# Fitting a nanobody to a helical surface of OBP45

The site on OBP45 from *Episyrphus balteatus* posed a problem of mixed chemistry. Its helices set hydrophobic side chains and glycines among glutamates and lysines, so a binder had to cover nonpolar surface while leaving charged groups either hydrated or paired.

Target sequence: MLAALASAANNLQMREDCARELQIKNYQRNTIPEGHLGKCFMKCMYEKNGVYDKENGFNIEKIYNEIKKHHSPRIAEGELLGLVENCVKESNKADDPCERVYRSSVCFDKLD

Starting nanobody: EVQLVESGGGLVQAGGSLRLSCVASGITLSGNVIAWYRQPPGNERDWVATIYKSLKLYADSVKGRFTVSRDNAKNTLYLQMNSLEPEDTATYYCWDFQNDIWGQGTLVTVSS

Structure prediction before any mutation:
Amino acid sequence: MLAALASAANNLQMREDCARELQIKNYQRNTIPEGHLGKCFMKCMYEKNGVYDKENGFNIEKIYNEIKKHHSPRIAEGELLGLVENCVKESNKADDPCERVYRSSVCFDKLD
Amino acid sequence: EVQLVESGGGLVQAGGSLRLSCVASGITLSGNVIAWYRQPPGNERDWVATIYKSLKLYADSVKGRFTVSRDNAKNTLYLQMNSLEPEDTATYYCWDFQNDIWGQGTLVTVSS
Repeated sequence: MLAALASAANNLQMREDCARELQIKNYQRNTIPEGHLGKCFMKCMYEKNGVYDKENGFNIEKIYNEIKKHHSPRIAEGELLGLVENCVKESNKADDPCERVYRSSVCFDKLD
Repeated sequence: EVQLVESGGGLVQAGGSLRLSCVASGITLSGNVIAWYRQPPGNERDWVATIYKSLKLYADSVKGRFTVSRDNAKNTLYLQMNSLEPEDTATYYCWDFQNDIWGQGTLVTVSS
């Protein structure tokens, strides 16, 4: 689910743009670079989808709306926003924006 | 030390309106995910509405009829209920997601 928020499933052009901005040579479709570069690739994708920026942080409303489309029936509808907000709060403990986005994506995947 | 107290319930005829209040102490509502739930007689609790900062979410059954709002100076959450129907009869609770605290509830009875 959140790979679609931040990754190539939503927009191949955005993935190519992010690869170019991060100077990833020989970018391969459907891959995410390893290590910190991959985390920064995810941040670039979040930024291009309008769900993150360094000054304003995570756009919780947009993230909620995307997760709601595919969220697990195991999670009650009334709890989902609180769980999304908690993922963001915990991820913001990281100082590095790339690490923040990575941590958020791991947390959001648990809501699927 | 953290407490939520609902009020404003009562008997109202179909088509009428009520405004419920949820007064918080021991926490500041403005930074939390706060929700209204209701429990119809003999049934489970159903989600009604959630507020987080400026974001307001509603269950489909109440959209267009109910409005959630907050008064930060009074640390109070409101639920404005318009065009009430008999199926809106329930005990209404407010819930603070972050602290997992419920109020005692306020009974709303909508007669035909």

All structures and outcomes were computed, and none was measured experimentally. Residues were numbered sequentially along each chain, not by an antibody scheme. Each variant was built from and compared with the incumbent, the best design so far. Substituted residues always belonged to the binder, and their contacts to the target.

## The loops around target Gly82 and Glu85

The first variant combined Val33 to Pro, Tyr52 to Trp and Phe97 to Tyr. Val33 in CDR1 had rested on target Gly82 and Glu85, Tyr52 in CDR2 on Ile60 and Glu85, and Phe97 in CDR3 on Gly82 and Leu83. The complex was predicted to form far less readily. No reliable arrangement emerged, and no single substitution could be blamed.

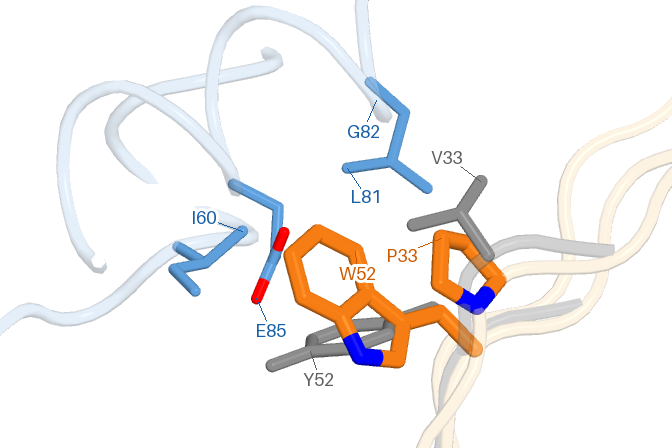
Tyr52 to Trp and Val33 to Pro on the earlier pose, with old side chains gray, new ones orange, and target Ile60, Leu81, Gly82 and Glu85 blue. Each close-up shows one of several predicted models, with close polar atoms joined by dashes; a bond that most other predictions lack is treated as absent in the text.

Thr50 to Ser removed a methyl group from a CDR2 residue that grazed target Gly78 and Leu81. It seemed not to matter for predicted binding and was not retained. Serine remained equally peripheral, although binder Val33 gained contact with Leu81.

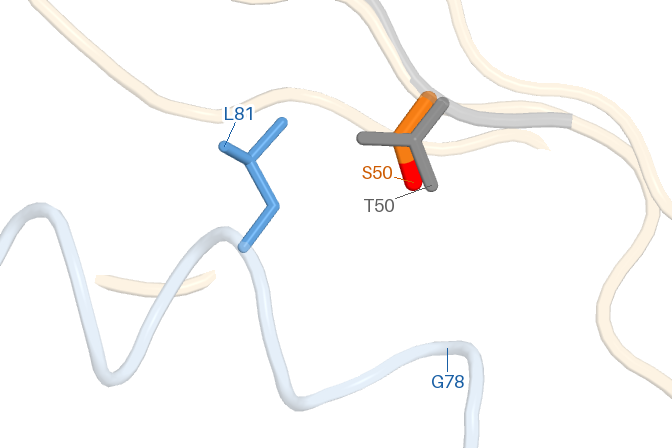
Thr50 to Ser beside target Gly78 and Leu81.

Tyr52 to Asn replaced the ring lying against target Ile60 and Glu85 with a short amide. The computed verdict was strong destabilization of binding. The variant could not be placed confidently, perhaps because asparagine offered too little nonpolar surface.

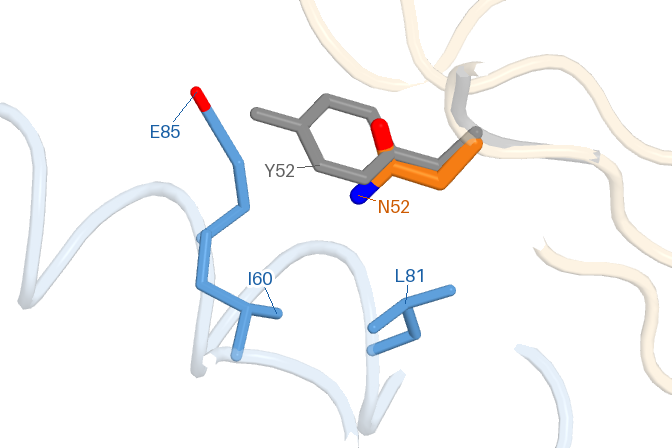
Tyr52 to Asn on the earlier pose, near target Ile60 and Glu85.

Leu55 to Gly removed the CDR2 side chain touching target Glu61 and Leu81. The complex was expected to form much less readily, and its geometry was uncertain. Lost packing and a looser loop were both plausible causes.

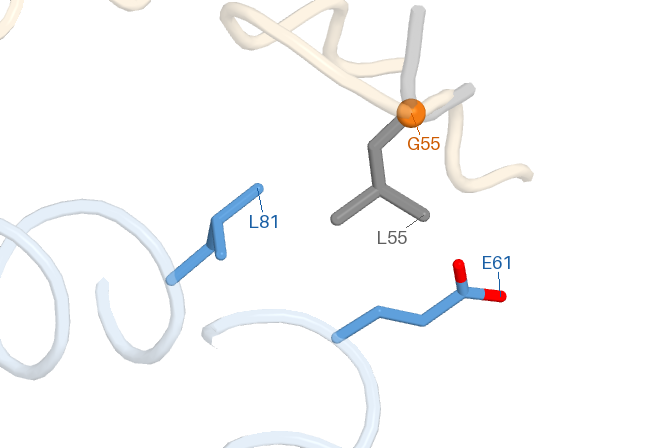
Leu55 to Gly on the earlier pose, near target Glu61 and Leu81.

Val33 to Phe enlarged the residue over target Gly82 and Glu85. It seemed to hurt predicted binding severely, leaving no dependable model. Glycine lets a partner approach a helix closely, and the ring may have prevented that approach.

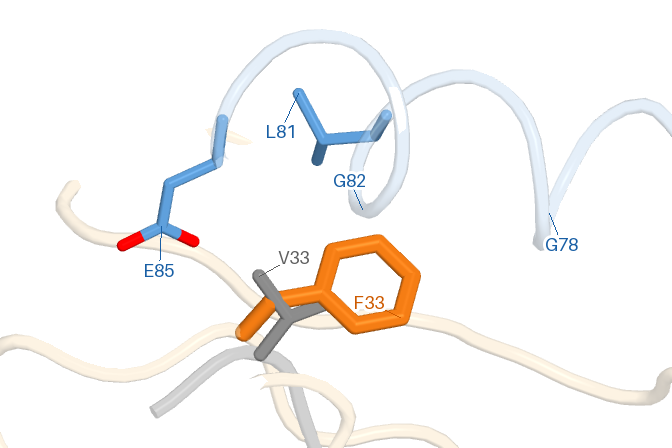
Val33 to Phe beside target Gly82 and Glu85.

Phe97 to Leu exchanged the ring covering target Gly82 and Leu83 for a branched side chain. It was computed to be highly destabilizing for binding. With no convincing pose, it could only be inferred that a flat face suited the exposed backbone better.

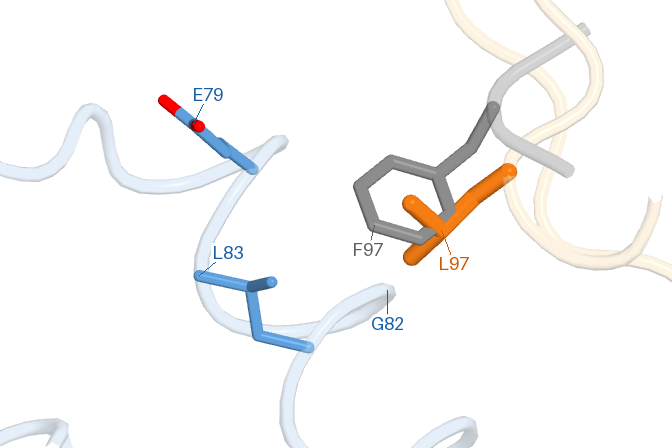
Phe97 to Leu beside target Glu79, Gly82 and Leu83.

## CDR2 and its neighbours around target Leu81

Tyr52 to Phe removed the hydroxyl from the ring against target Ile60 and Glu85. The complex was predicted to form about as readily, and tyrosine stayed. Phenylalanine touched Glu85 but not Ile60, suggesting that both the hydroxyl and the Ile60 contact were dispensable.

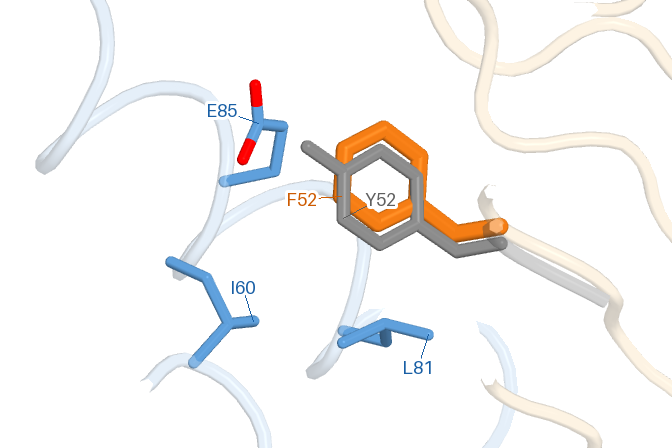
Tyr52 to Phe beside target Ile60, Leu81 and Glu85.

Leu57 to Ile moved the branch point of a CDR2 side chain resting on target Tyr64 and Leu81. It seemed to help predicted binding, and this variant became the incumbent. The unchanged contacts did not explain the gain, although β-branching may have steadied the backbone.

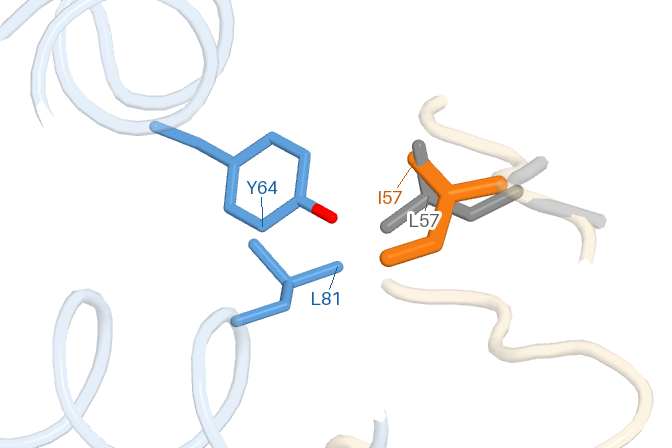
Leu57 to Ile beside target Tyr64 and Leu81.

Phe97 to Leu was repeated with Ile57 present, again removing the ring from target Gly82 and Leu83. The computed effect on binding was again strongly destabilizing. No trustworthy pose appeared, so Ile57 apparently could not compensate.

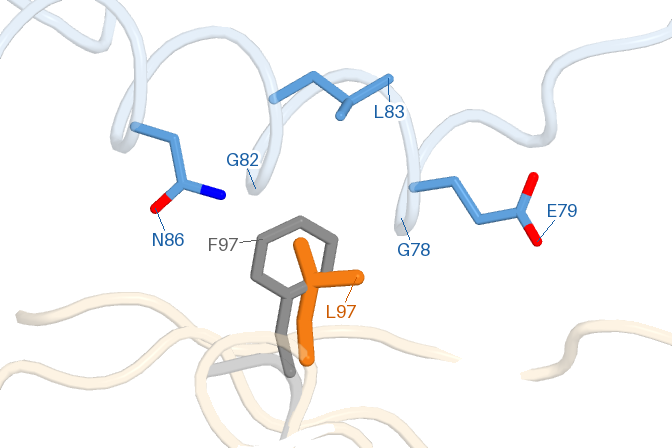
Phe97 to Leu beside target Gly82, Leu83 and Asn86.

Val33 to Leu, Thr50 to Gln and Phe97 to Tyr enlarged the two residues meeting target Gly82 and the one skimming Gly78 and Leu81. The complex was predicted to form far less readily and had no settled geometry. Crowding was plausible, but its source was not isolated.

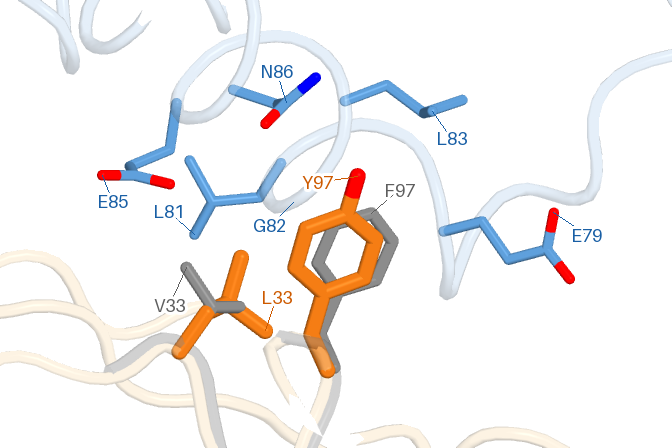
Phe97 to Tyr and Val33 to Leu on the earlier pose, near target Gly82, Leu83 and Glu85.

Tyr52 to Asp, Leu55 to Val and Phe97 to Val shortened side chains that had reached target Ile60 and Glu85, Glu61 and Leu81, and Gly82 and Leu83, respectively. Together they seemed to hurt predicted binding greatly. The binder's placement was uncertain, possibly reflecting lost packing and repulsion between aspartate and Glu85.

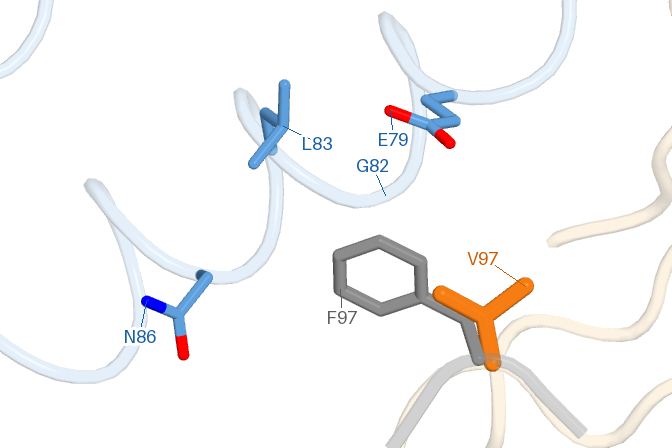
Phe97 to Val on the earlier pose, near target Gly82 and Leu83.

Leu55 to Phe put a ring where leucine had met target Glu61 and Leu81. The computed verdict was stabilizing for binding, and the substitution was carried forward. Phenylalanine kept those partners and also reached target Tyr64, which probably extended the nonpolar packing.

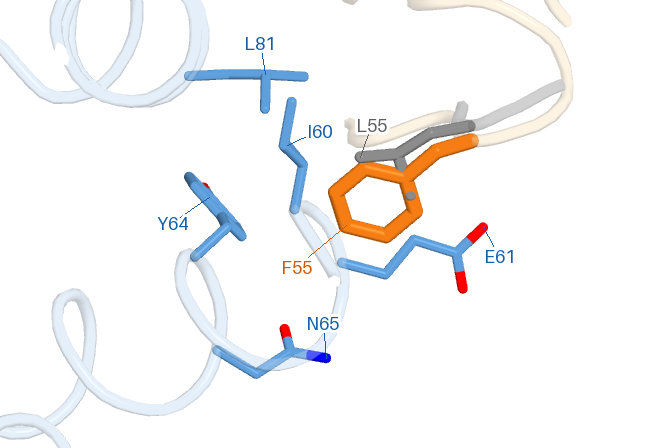
Leu55 to Phe beside target Glu61, Tyr64 and Leu81.

## CDR1, CDR2 and the charged rim

Gly31 to Asp, Tyr52 to Leu and Lys53 to Arg came together. Tyr52 had lain against target Ile60 and Glu85, while the other two had no persistent partners. The complex was predicted to form more readily, and all three entered the incumbent.

Asp31 made a backbone hydrogen bond to target Lys89, Leu52 settled against Leu81 and Glu85, and Arg53 formed a salt bridge with Glu85. Elsewhere, binder Phe97 gained contact with target Glu79, and binder Gln98 lost its hydrogen bond to Glu85. Better charge pairing may have outweighed that loss, although no substitution could be credited alone.

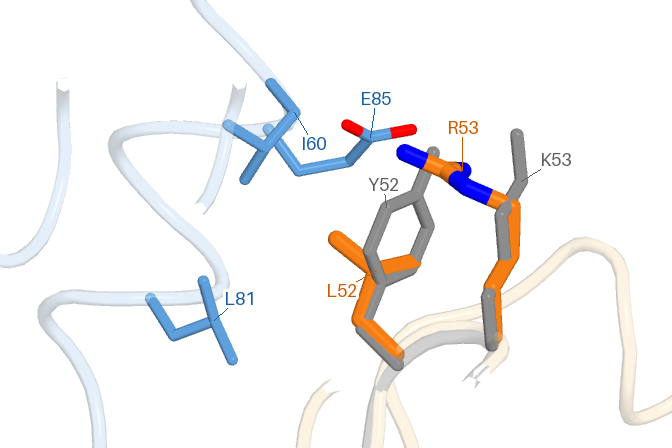
Tyr52 to Leu and Lys53 to Arg beside target Ile60, Leu81 and Glu85.

Val33 to Glu introduced a charge where valine had touched target Gly82 and Glu85. It seemed to hurt predicted binding badly. No credible pose remained, probably because a partly buried carboxylate beside Glu85 was costly.

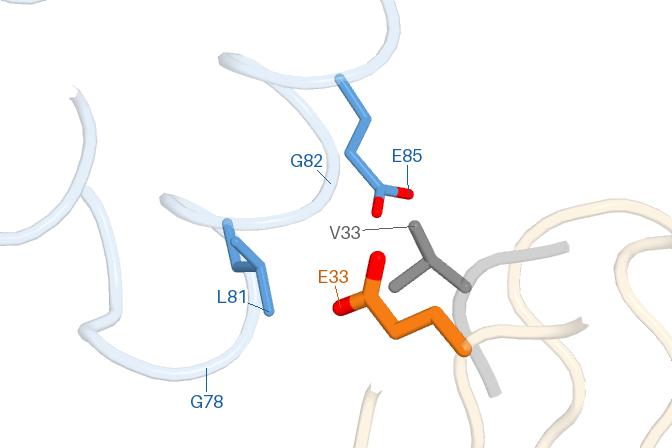
Val33 to Glu beside target Gly82 and Glu85.

Val33 to Tyr placed a phenol at the same position over target Gly82 and Glu85. It was computed to destabilize binding strongly. Tyrosine hydrogen-bonded to the backbone of target Gly78 and lay against Leu81 and Gly82, but binder Phe97 lost contact with Glu79. The bulky ring may have disturbed neighbouring packing more than its hydrogen bond repaid.

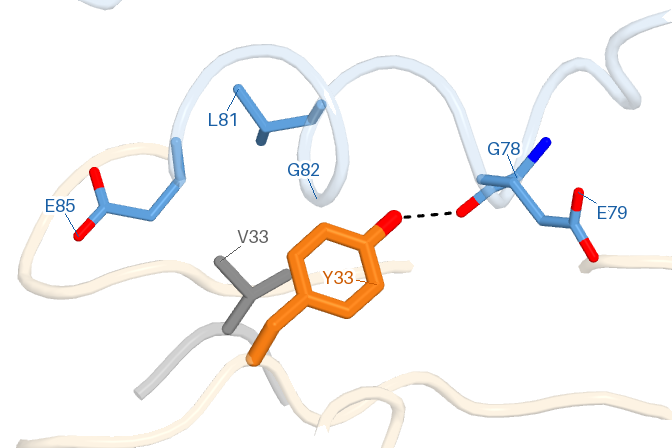
Val33 to Tyr beside target Gly78, Leu81 and Gly82.

Thr50 to Trp, Arg53 to Pro and Phe55 to Lys altered a glancing contact with target Gly78 and Leu81, the salt bridge to Glu85, and the ring against Glu61, Tyr64 and Leu81. The complex was expected to form far less readily and could not be modelled confidently. Added bulk, backbone restriction and lost interactions could each have contributed.

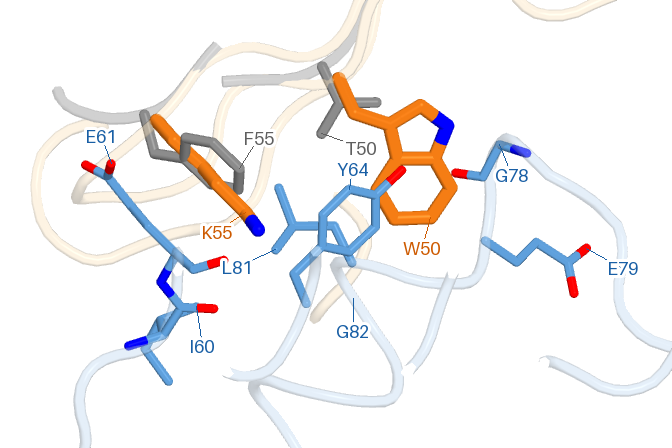
Phe55 to Lys and Thr50 to Trp on the earlier pose, near target Glu61, Tyr64, Gly78 and Leu81.

Phe55 to Leu restored the original residue where the ring had touched target Glu61, Tyr64 and Leu81. It seemed to make little difference to predicted binding, and the incumbent kept phenylalanine. Leucine gave up the Tyr64 contact, so the ring's earlier advantage apparently depended on the surrounding sequence.

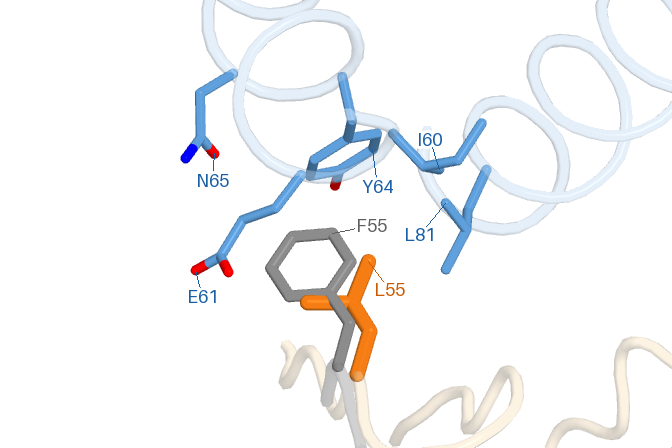
Phe55 to Leu beside target Glu61, Tyr64 and Leu81.

Asn32 to Pro, Arg53 to Thr and Ser54 to Thr changed a residue brushing target Lys89, the salt-bridge partner of Glu85, and a residue without lasting contacts. The computed verdict was severe destabilization of binding, with no reliable pose. Loss of the salt bridge or distortion of CDR1 by proline could have been responsible.

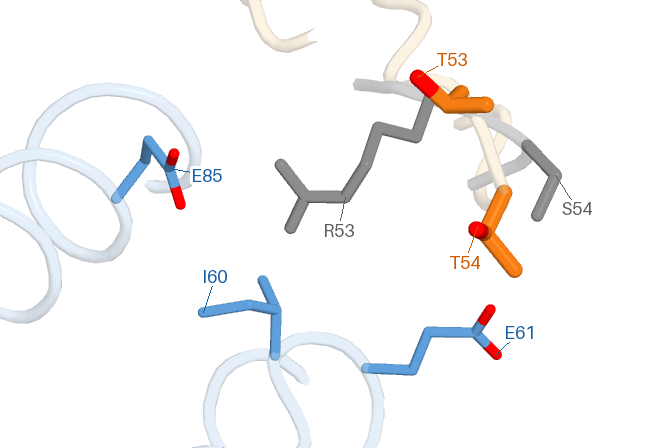
Ser54 to Thr and Arg53 to Thr on the earlier pose, near target Ile60, Glu61 and Glu85.

## The interface as a whole

The best design carried Gly31 to Asp, Tyr52 to Leu, Lys53 to Arg, Leu55 to Phe and Leu57 to Ile. Its predicted binding was far better than that of the starting nanobody, and its interface was modelled with confidence.

Final sequence: EVQLVESGGGLVQAGGSLRLSCVASGITLSDNVIAWYRQPPGNERDWVATILRSFKIYADSVKGRFTVSRDNAKNTLYLQMNSLEPEDTATYYCWDFQNDIWGQGTLVTVSS

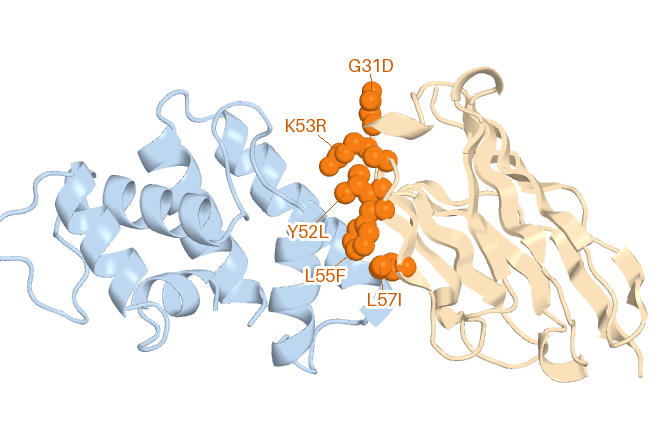
The final complex, with the target pale blue, the binder pale orange and the substituted side chains as orange spheres.

The predictions favored compact, nonpolar Val33 and aromatic Phe97 on the binder, both lying over target Gly82. Around target Leu81 and Tyr64, they favored a hydrophobic CDR2, with isoleucine at 57 and phenylalanine at 55, where leucine served about equally in the final background. Position 52 accepted tyrosine or phenylalanine, as well as leucine in company with Asp31 and Arg53, which engaged target Lys89 and Glu85.

Binder Trp47, against target Glu77 and Gly78, and binder Trp95, against Glu79, completed the packing but were never varied. Nor was binder Lys63, which remained near the like charge of target Lys68.

The predictions disfavored aromatic or acidic residues at binder position 33, leucine at 97, asparagine at 52 and glycine at 55. Variants that introduced proline into the loops or removed Arg53 also fared poorly, although those changes were examined only in combination with others.